Scientist: How does this nanobody sit on its target, a bacterial DUF2853 family protein?

Target: MSKRDDLIAKYADDLKNKCGMTPDMDLLTKVTIGCGPSIYNDDASTVAGSQASELETVKNNFLMKKLGLADGPQLMDGINSVIETYGKSERSKYRAVVYYMLTKHFGKESTYG

Starting nanobody: EVQLVESGGGLVKPGGSLRLSCAASGFTVSTRLMFWFRQAPGKEREFVSAIFNDGDTFYADSVKGRFTISRDNAKNSLYLQMNSLRAEDTAVYYCVTVDSEGRKYKVYWGQGTLVTVSS

Predicted complex (target, then binder):
């Protein structure tokens, strides 16, 4: 049974070694908690960067609903930038890592307190 | 085979200091992210501190300014210097690393060392 702490450690490793970011561990923990139980399911815990319907879900459900961002072309530009950064070195992209990077990209850390 | 062995826990009065050690084998501490986590009785485990491959460090807000993470590459060891200890720091402290070689990550935990802060 996967534990949240194990996953947070894996996400920090991805952020540092695949995405070139030194993670803010407090923010990463809050983002991971915010993803809910889906983090324990292999399919639900990853984002398929090549599927437009999955990226649209990230835009609508995370960027707009959770982060409160207004719709506009900058949302998909940010998603594509994050996917490109992560995807150069990784086939499986953790949802929590993608969400962490998007939160930083759009300056919405305050969403998590 | 990766192994992590913590030591240095014990009983200390509030305001006191302890230094925890984690002896690593099966990998080189400078090549991986190293973590300290802790678990207080009856509580969920929580992040304490990290030192990254490049030497960057991060601390939980609750320990910032009081705890210092470091490593000694010659001894292949990770340390946590704990100063100004409080009752709330009472916990089992765990040394943790991630093996990210290949496609499946493995997370290794030490057995833990008990720190008790009590009058």
């Amino acid at each position: 049974m996967s534990k949240r702490d194990d996953l947070i450690a894996k996400y920090a490793d991805d952020l540092k070694n695949k995405c070139g970011m030194t993670p803010d561990m407090d923010l990463l923990t809050k983002v991971t908690i915010g993803c809910g139980p889906s983090i324990y399911n292999d399919d639900a815990s990853t984002v398929a960067g090549s599927q437009a319907s999955e990226l649209e879900t990230v835009k609508n459900n995370f960027l707009m609903k959770k982060l409160g961002l207004a719709d506009g072309p900058q949302l998909m530009d940010g998603i594509n930038s994050v996917i490109e950064t992560y995807g150069k070195s990784e086939r499986s992209k953790y949802r929590a890592v993608v969400y962490y990077m998007l939160t930083k990209h759009f300056g919405k850390e305050s969403t998590y307190g | 085979e990766v192994q992590l062995v913590e030591s240095g826990g014990g009983l200390v009065k509030p305001g006191g200091s302890l230094r925890l050690s984690c002896a690593a084998s099966g990998f080189t501490v400078s090549t991986r992210l190293m973590f300290w986590f802790r678990q207080a009785p009856g509580k969920e485990r929580e992040f304490v501190s990290a030192i990254f491959n490049d030497g960057d460090t991060f601390y939980a807000d609750s320990v910032k300014g009081r705890f210092t993470i470091s490593r000694d590459n010659a001894k292949n060891s990770l340390y946590l210097q704990m100063n100004s200890l409080r009752a709330e720091d009472t916990a089992v402290y765990y040394c943790v690393t991630v093996d990210s070689e290949g496609r499946k990550y493995k997370v290794y935990w030490g057995q833990g060392t008990l720190v008790t802060v009590s009058s």

Colleague: The structures and binding effects are all computed, with nothing measured experimentally. Numbering runs sequentially along each chain. The binder's CDR2 loop surrounds target Lys16 with Phe52, Asp54 and Asp56. CDR1 and CDR3 lie against the target helix bearing Ala9, Ala12 and Asp13, while framework residues Phe37 and Trp109 meet target Asp5, and framework Phe47 covers target Met25. This design is the current lead until a mutant beats it.

Scientist: Does the F52L, V107A mutant enhance binding?

Colleague: No, it greatly reduces predicted binding. Binder Phe52 rests against target Lys16, Thr22 and Pro23, and Val107 in CDR3 against target Asp6 and Lys10. Both replacements are smaller and may leave gaps, but the mutant has no reliable pose to show this.

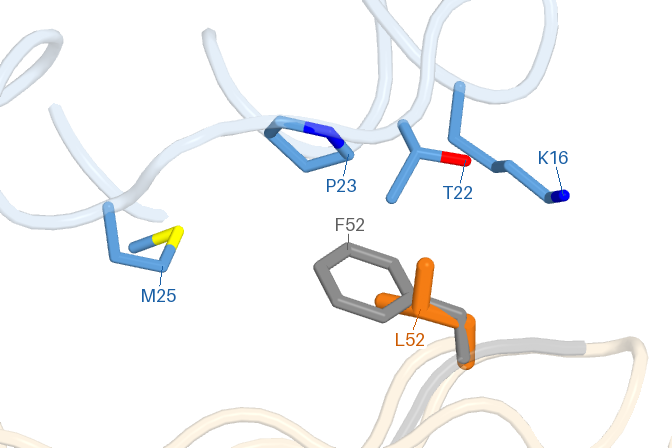
F52L beside target Lys16, Thr22 and Pro23, with the old side chain gray, the new one orange and target residues blue. Each close-up shows one of several predicted models, with close polar atoms joined by dashes; the text follows the consensus of the predictions, so the two can differ.

Scientist: Do F52E and D54E make the binder stickier?

Colleague: No, it is predicted to be far less sticky, with no clear placement. Glutamate puts a charge where the ring was and lengthens binder residue 54, which forms a salt bridge with target Lys16. Extra negative charge near that lysine apparently isn't enough.

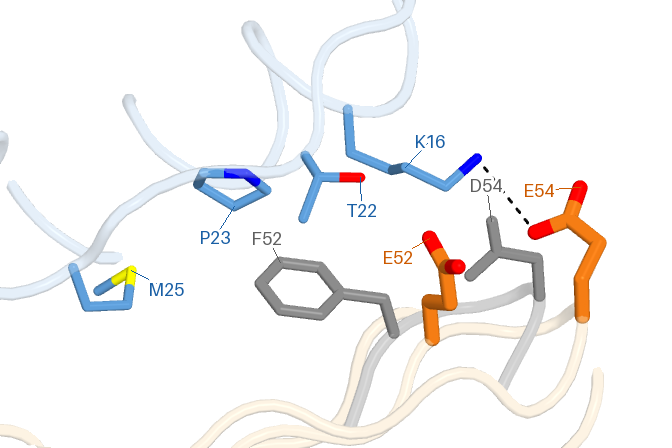
F52E and D54E with target Lys16, Thr22 and Pro23.

Scientist: Would F35Y with Y105N tighten or loosen the grip?

Colleague: Loosen it greatly, by prediction. Phe35 in CDR1 covers target Ala9 and Ala12, where an added hydroxyl might lack a partner. Tyr105 in CDR3 touches target Lys10, Asp14 and Tyr94 and hydrogen-bonds to Asp14 and Lys18. The new contacts are uncertain, and neither edit can be blamed alone.

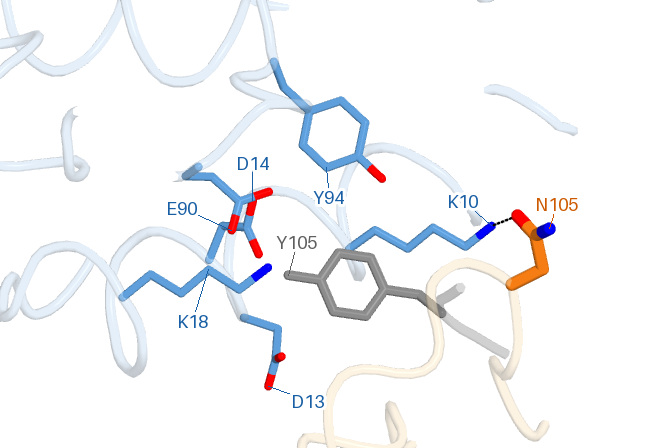
Y105N among target Lys10, Asp14, Lys18 and Tyr94.

Scientist: Do D56Y and Y59K reduce affinity?

Colleague: Yes, computed affinity drops sharply, leaving no dependable pose. In CDR2, Asp56 pairs with target Lys16 and hydrogen-bonds to Thr22, whereas binder Tyr59 only grazes target Asp26. Losing the aspartate is the likelier cause, though it isn't isolated.

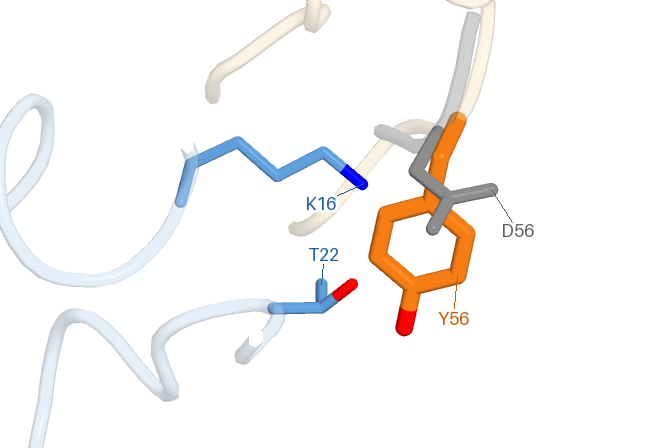
D56Y next to target Lys16 and Thr22.

Scientist: Does F52D with D56W enhance binding?

Colleague: No, modelled binding is much weaker and the placement unresolved. The edits swap where CDR2 carries an aromatic ring and an acid, which suggests that target Lys16 and Thr22 need these groups in particular places.

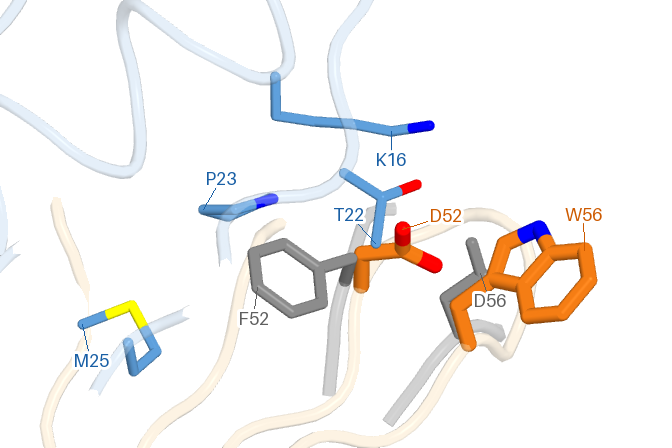
F52D and D56W around target Lys16, Thr22 and Pro23.

Scientist: Does R103E make it stickier?

Colleague: No, about equally sticky in the prediction, so the edit isn't kept. Arg103 in CDR3 lies against the similarly charged target Arg91. Glutamate removes that repulsion but makes no lasting contact, so the position seems to contribute little.

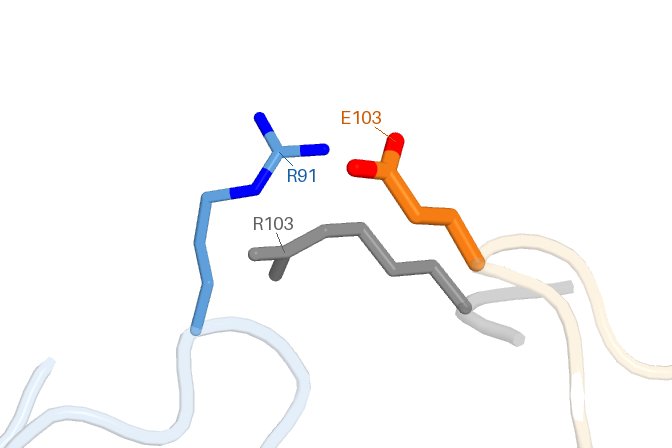
R103E and target Arg91.

Scientist: Would F58Y with V98K tighten or loosen the grip?

Colleague: The predicted grip loosens a lot, and no trustworthy pose emerges. Phe58 in CDR2 lies along target Asp24, Met25 and Asp26, and Val98 in CDR3 against target Ala9 and Asp13. A long, charged lysine may not fit the valine's space, although the added hydroxyl could also matter.

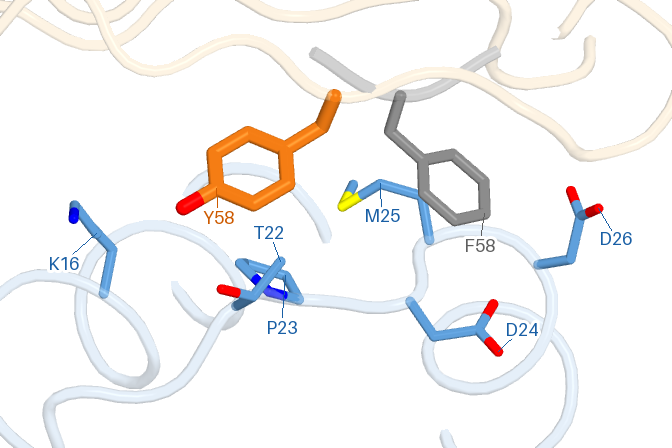
F58Y alongside target Asp24, Met25 and Asp26.

Scientist: Does D54E alone reduce affinity?

Colleague: Yes, predicted affinity falls steeply. Glutamate keeps the charge that binder Asp54 offers target Lys16, yet one extra methylene leaves the binder without a convincing placement. I infer that this salt bridge depends on side-chain length.

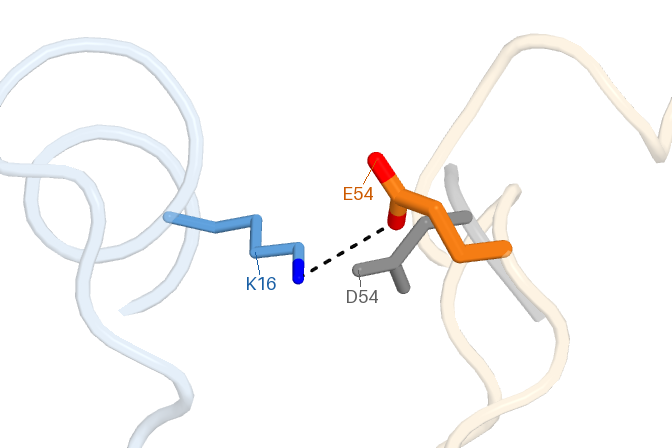
D54E with target Lys16.

Scientist: Does the N53D, V107I mutant enhance binding?

Colleague: No, it is expected to bind far more weakly. Asn53 in CDR2 hydrogen-bonds to target Asn17, and aspartate gives up the amide's ability to donate. Isoleucine in CDR3 might crowd target Asp6 and Lys10. Without a firm pose, both ideas are tentative.

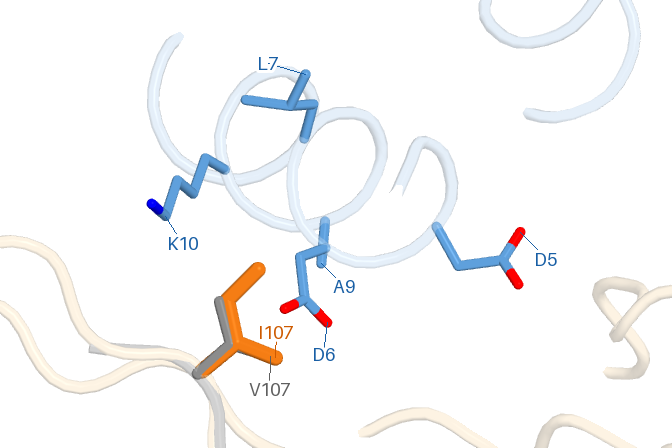
V107I laid onto the current lead's pose, near target Asp6, Ala9 and Lys10.

Scientist: Does Y105S make the binder stickier?

Colleague: Yes, it is predicted to be stickier, and it becomes the current lead. The CDR3 serine still touches target Lys10 but gives up the tyrosine's contacts with Asp14, Lys18 and Tyr94. Those losses don't explain a gain; perhaps the loop settles more easily without the ring.

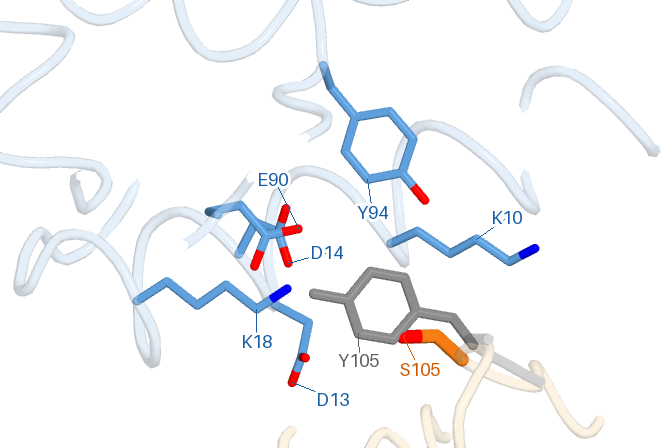
Y105S among target Lys10, Asp14, Lys18 and Tyr94.

Scientist: Would N53D with D54S tighten or loosen the grip?

Colleague: Loosen it severely, as modelled, with the pose in doubt. The negative charge moves one place along CDR2, removing the amide that meets target Asn17 and the acid that meets Lys16. An acid next door apparently cannot compensate.

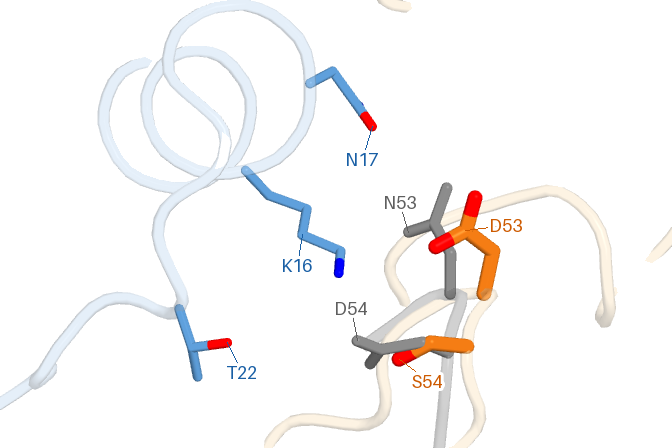
N53D and D54S near target Lys16 and Asn17.

Scientist: Does D54L reduce affinity?

Colleague: Yes, computed affinity is far lower, with no credible placement. Leucine cannot form the salt bridge to target Lys16. Since glutamate also fares badly, binder position 54 seems to need both negative charge and short reach.

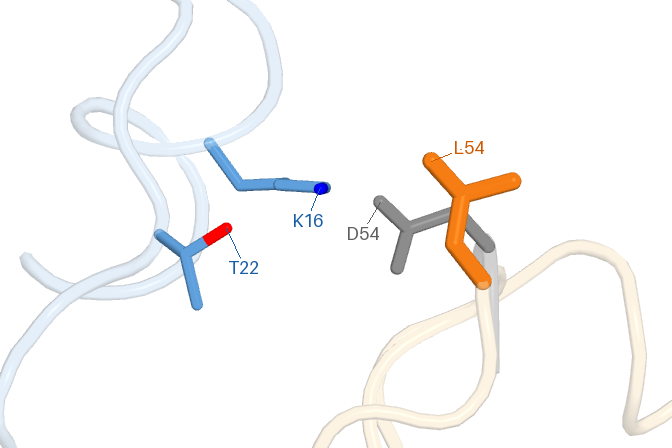
D54L beside target Lys16 and Thr22.

Scientist: Does L33I with F58Q enhance binding?

Colleague: Yes, it enhances predicted binding, and both edits join Y105S in the current lead. In CDR1, residue 33 shifts from target Ala12 and Asp13 to Asp13 and Lys16. Binder Gln58 keeps touching target Met25, trades Asp24 and Asp26 for Thr22 and Pro23, and hydrogen-bonds to the Met25 backbone, which a phenyl ring cannot do. Framework Asp61 also gains a backbone hydrogen bond with target Asp26. These bonds plausibly help, but the edits' contributions can't be separated.

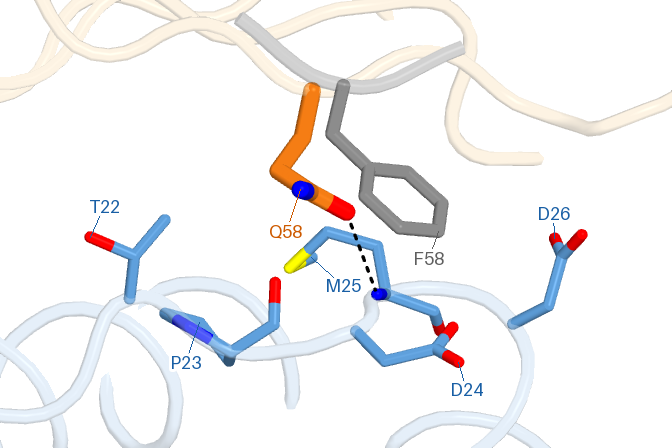
F58Q along target Thr22, Pro23, Met25 and Asp26.

Scientist: Do I33K and F52W make it stickier?

Colleague: No, much less sticky by prediction, and the pose is uncertain. Binder Ile33 and Phe52 both touch target Lys16. A new lysine might repel it despite target Asp13 nearby, and tryptophan may be too bulky beside target Thr22 and Pro23.

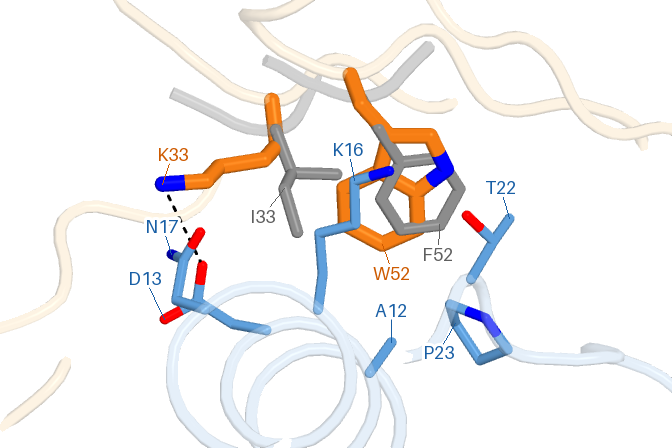
I33K and F52W with target Asp13, Lys16, Thr22 and Pro23.

Scientist: Would S100G tighten or loosen the grip?

Colleague: Neither, the prediction suggests, so serine stays. Ser100 in CDR3 hydrogen-bonds to target Asp13, which glycine merely brushes. That bond seems dispensable, perhaps because water can replace it.

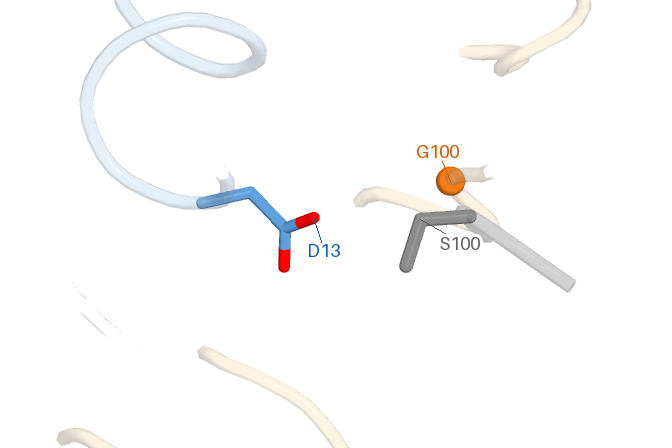
S100G and target Asp13.

Scientist: Do F52L and V98A reduce affinity?

Colleague: Yes, expected affinity plunges, with no settled pose. The binder loses its ring against target Lys16, Thr22 and Pro23, and some CDR3 bulk against Ala9 and Asp13. Either patch could be underfilled.

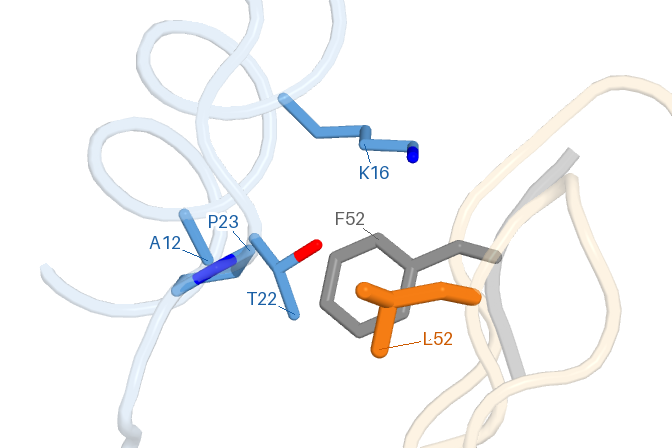
F52L near target Ala12, Lys16, Thr22 and Pro23.

Scientist: Does the F35W, S105V mutant enhance binding?

Colleague: No, it strongly reduces predicted binding. Binder Trp35 keeps target Ala9 and Ala12 and also reaches Met25. Binder Val105 still touches target Lys10 but lacks the backbone hydrogen bond that serine has in the current lead. Meanwhile, binder Ile33 leaves target Asp13, and binder Gln58 trades its packing against target Thr22 and Pro23 for a hydrogen bond to the Pro23 backbone. The larger ring may displace its neighbours, though valine could share the blame.

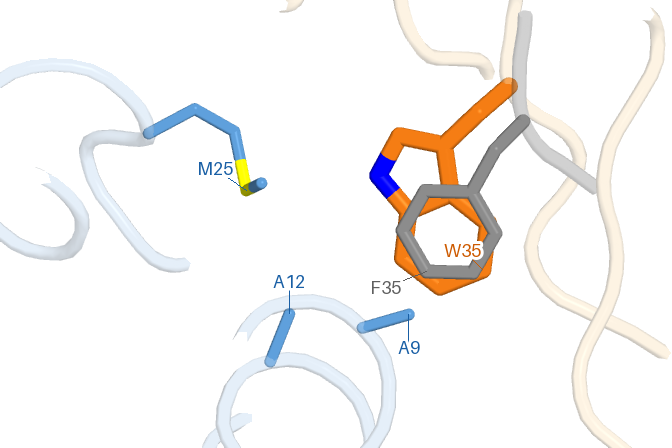
F35W with target Ala9, Ala12 and Met25.

Scientist: Do N53Q and T57I make the binder stickier?

Colleague: Yes, stickier as modelled, making this mutant the current lead. Binder Asn53 only skims target Asn17 in the preceding lead, while the longer glutamine hydrogen-bonds to it. Position 57, also in CDR2, has no stable target contact before or after. Glutamine offers the simpler explanation, but isoleucine could help indirectly.

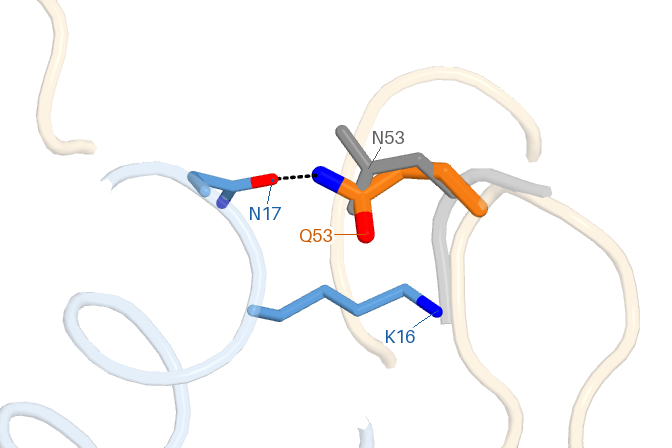
N53Q beside target Lys16 and Asn17.

Scientist: Which design is best overall?

Colleague: The one carrying L33I, N53Q, T57I, F58Q and Y105S. It is predicted to bind far better than the start, with a confidently modelled interface.

Its sequence: EVQLVESGGGLVKPGGSLRLSCAASGFTVSTRIMFWFRQAPGKEREFVSAIFQDGDIQYADSVKGRFTISRDNAKNSLYLQMNSLRAEDTAVYYCVTVDSEGRKSKVYWGQGTLVTVSS

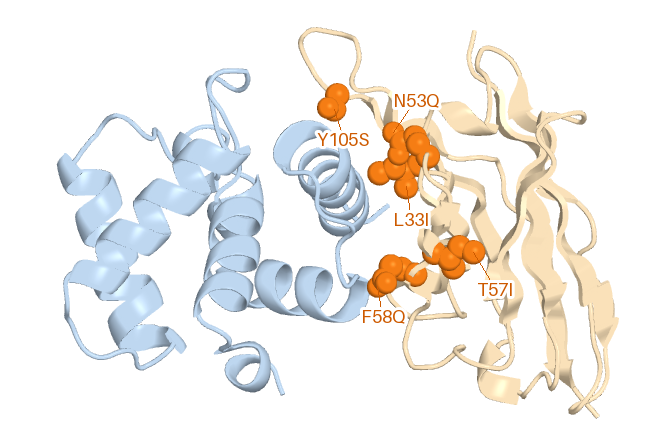
The whole final complex, with the target pale blue, the binder pale orange and side chains that differ from the start as orange spheres.

Scientist: What does this target want from a binder?

Colleague: The predictions favor a close fit around target Lys16, with phenylalanine at binder position 52 and short acids at 54 and 56. The evidence is cleanest for Asp54. The favored design also has glutamines at 53 and 58, reaching target Asn17 and the Met25 backbone. Along the target helix, it places nonpolar Ile33, Phe35, Val98 and Val107, and serine is preferred to tyrosine at 105. Binder positions 100 and 103 appear more forgiving.

The predictions argue against lengthening the acid at 54 or making it hydrophobic. Less certainly, because those edits come in pairs, they also disfavor replacing Phe52, putting rings at 56, enlarging 35, or introducing aspartate at 53 or lysine at 33 or 98.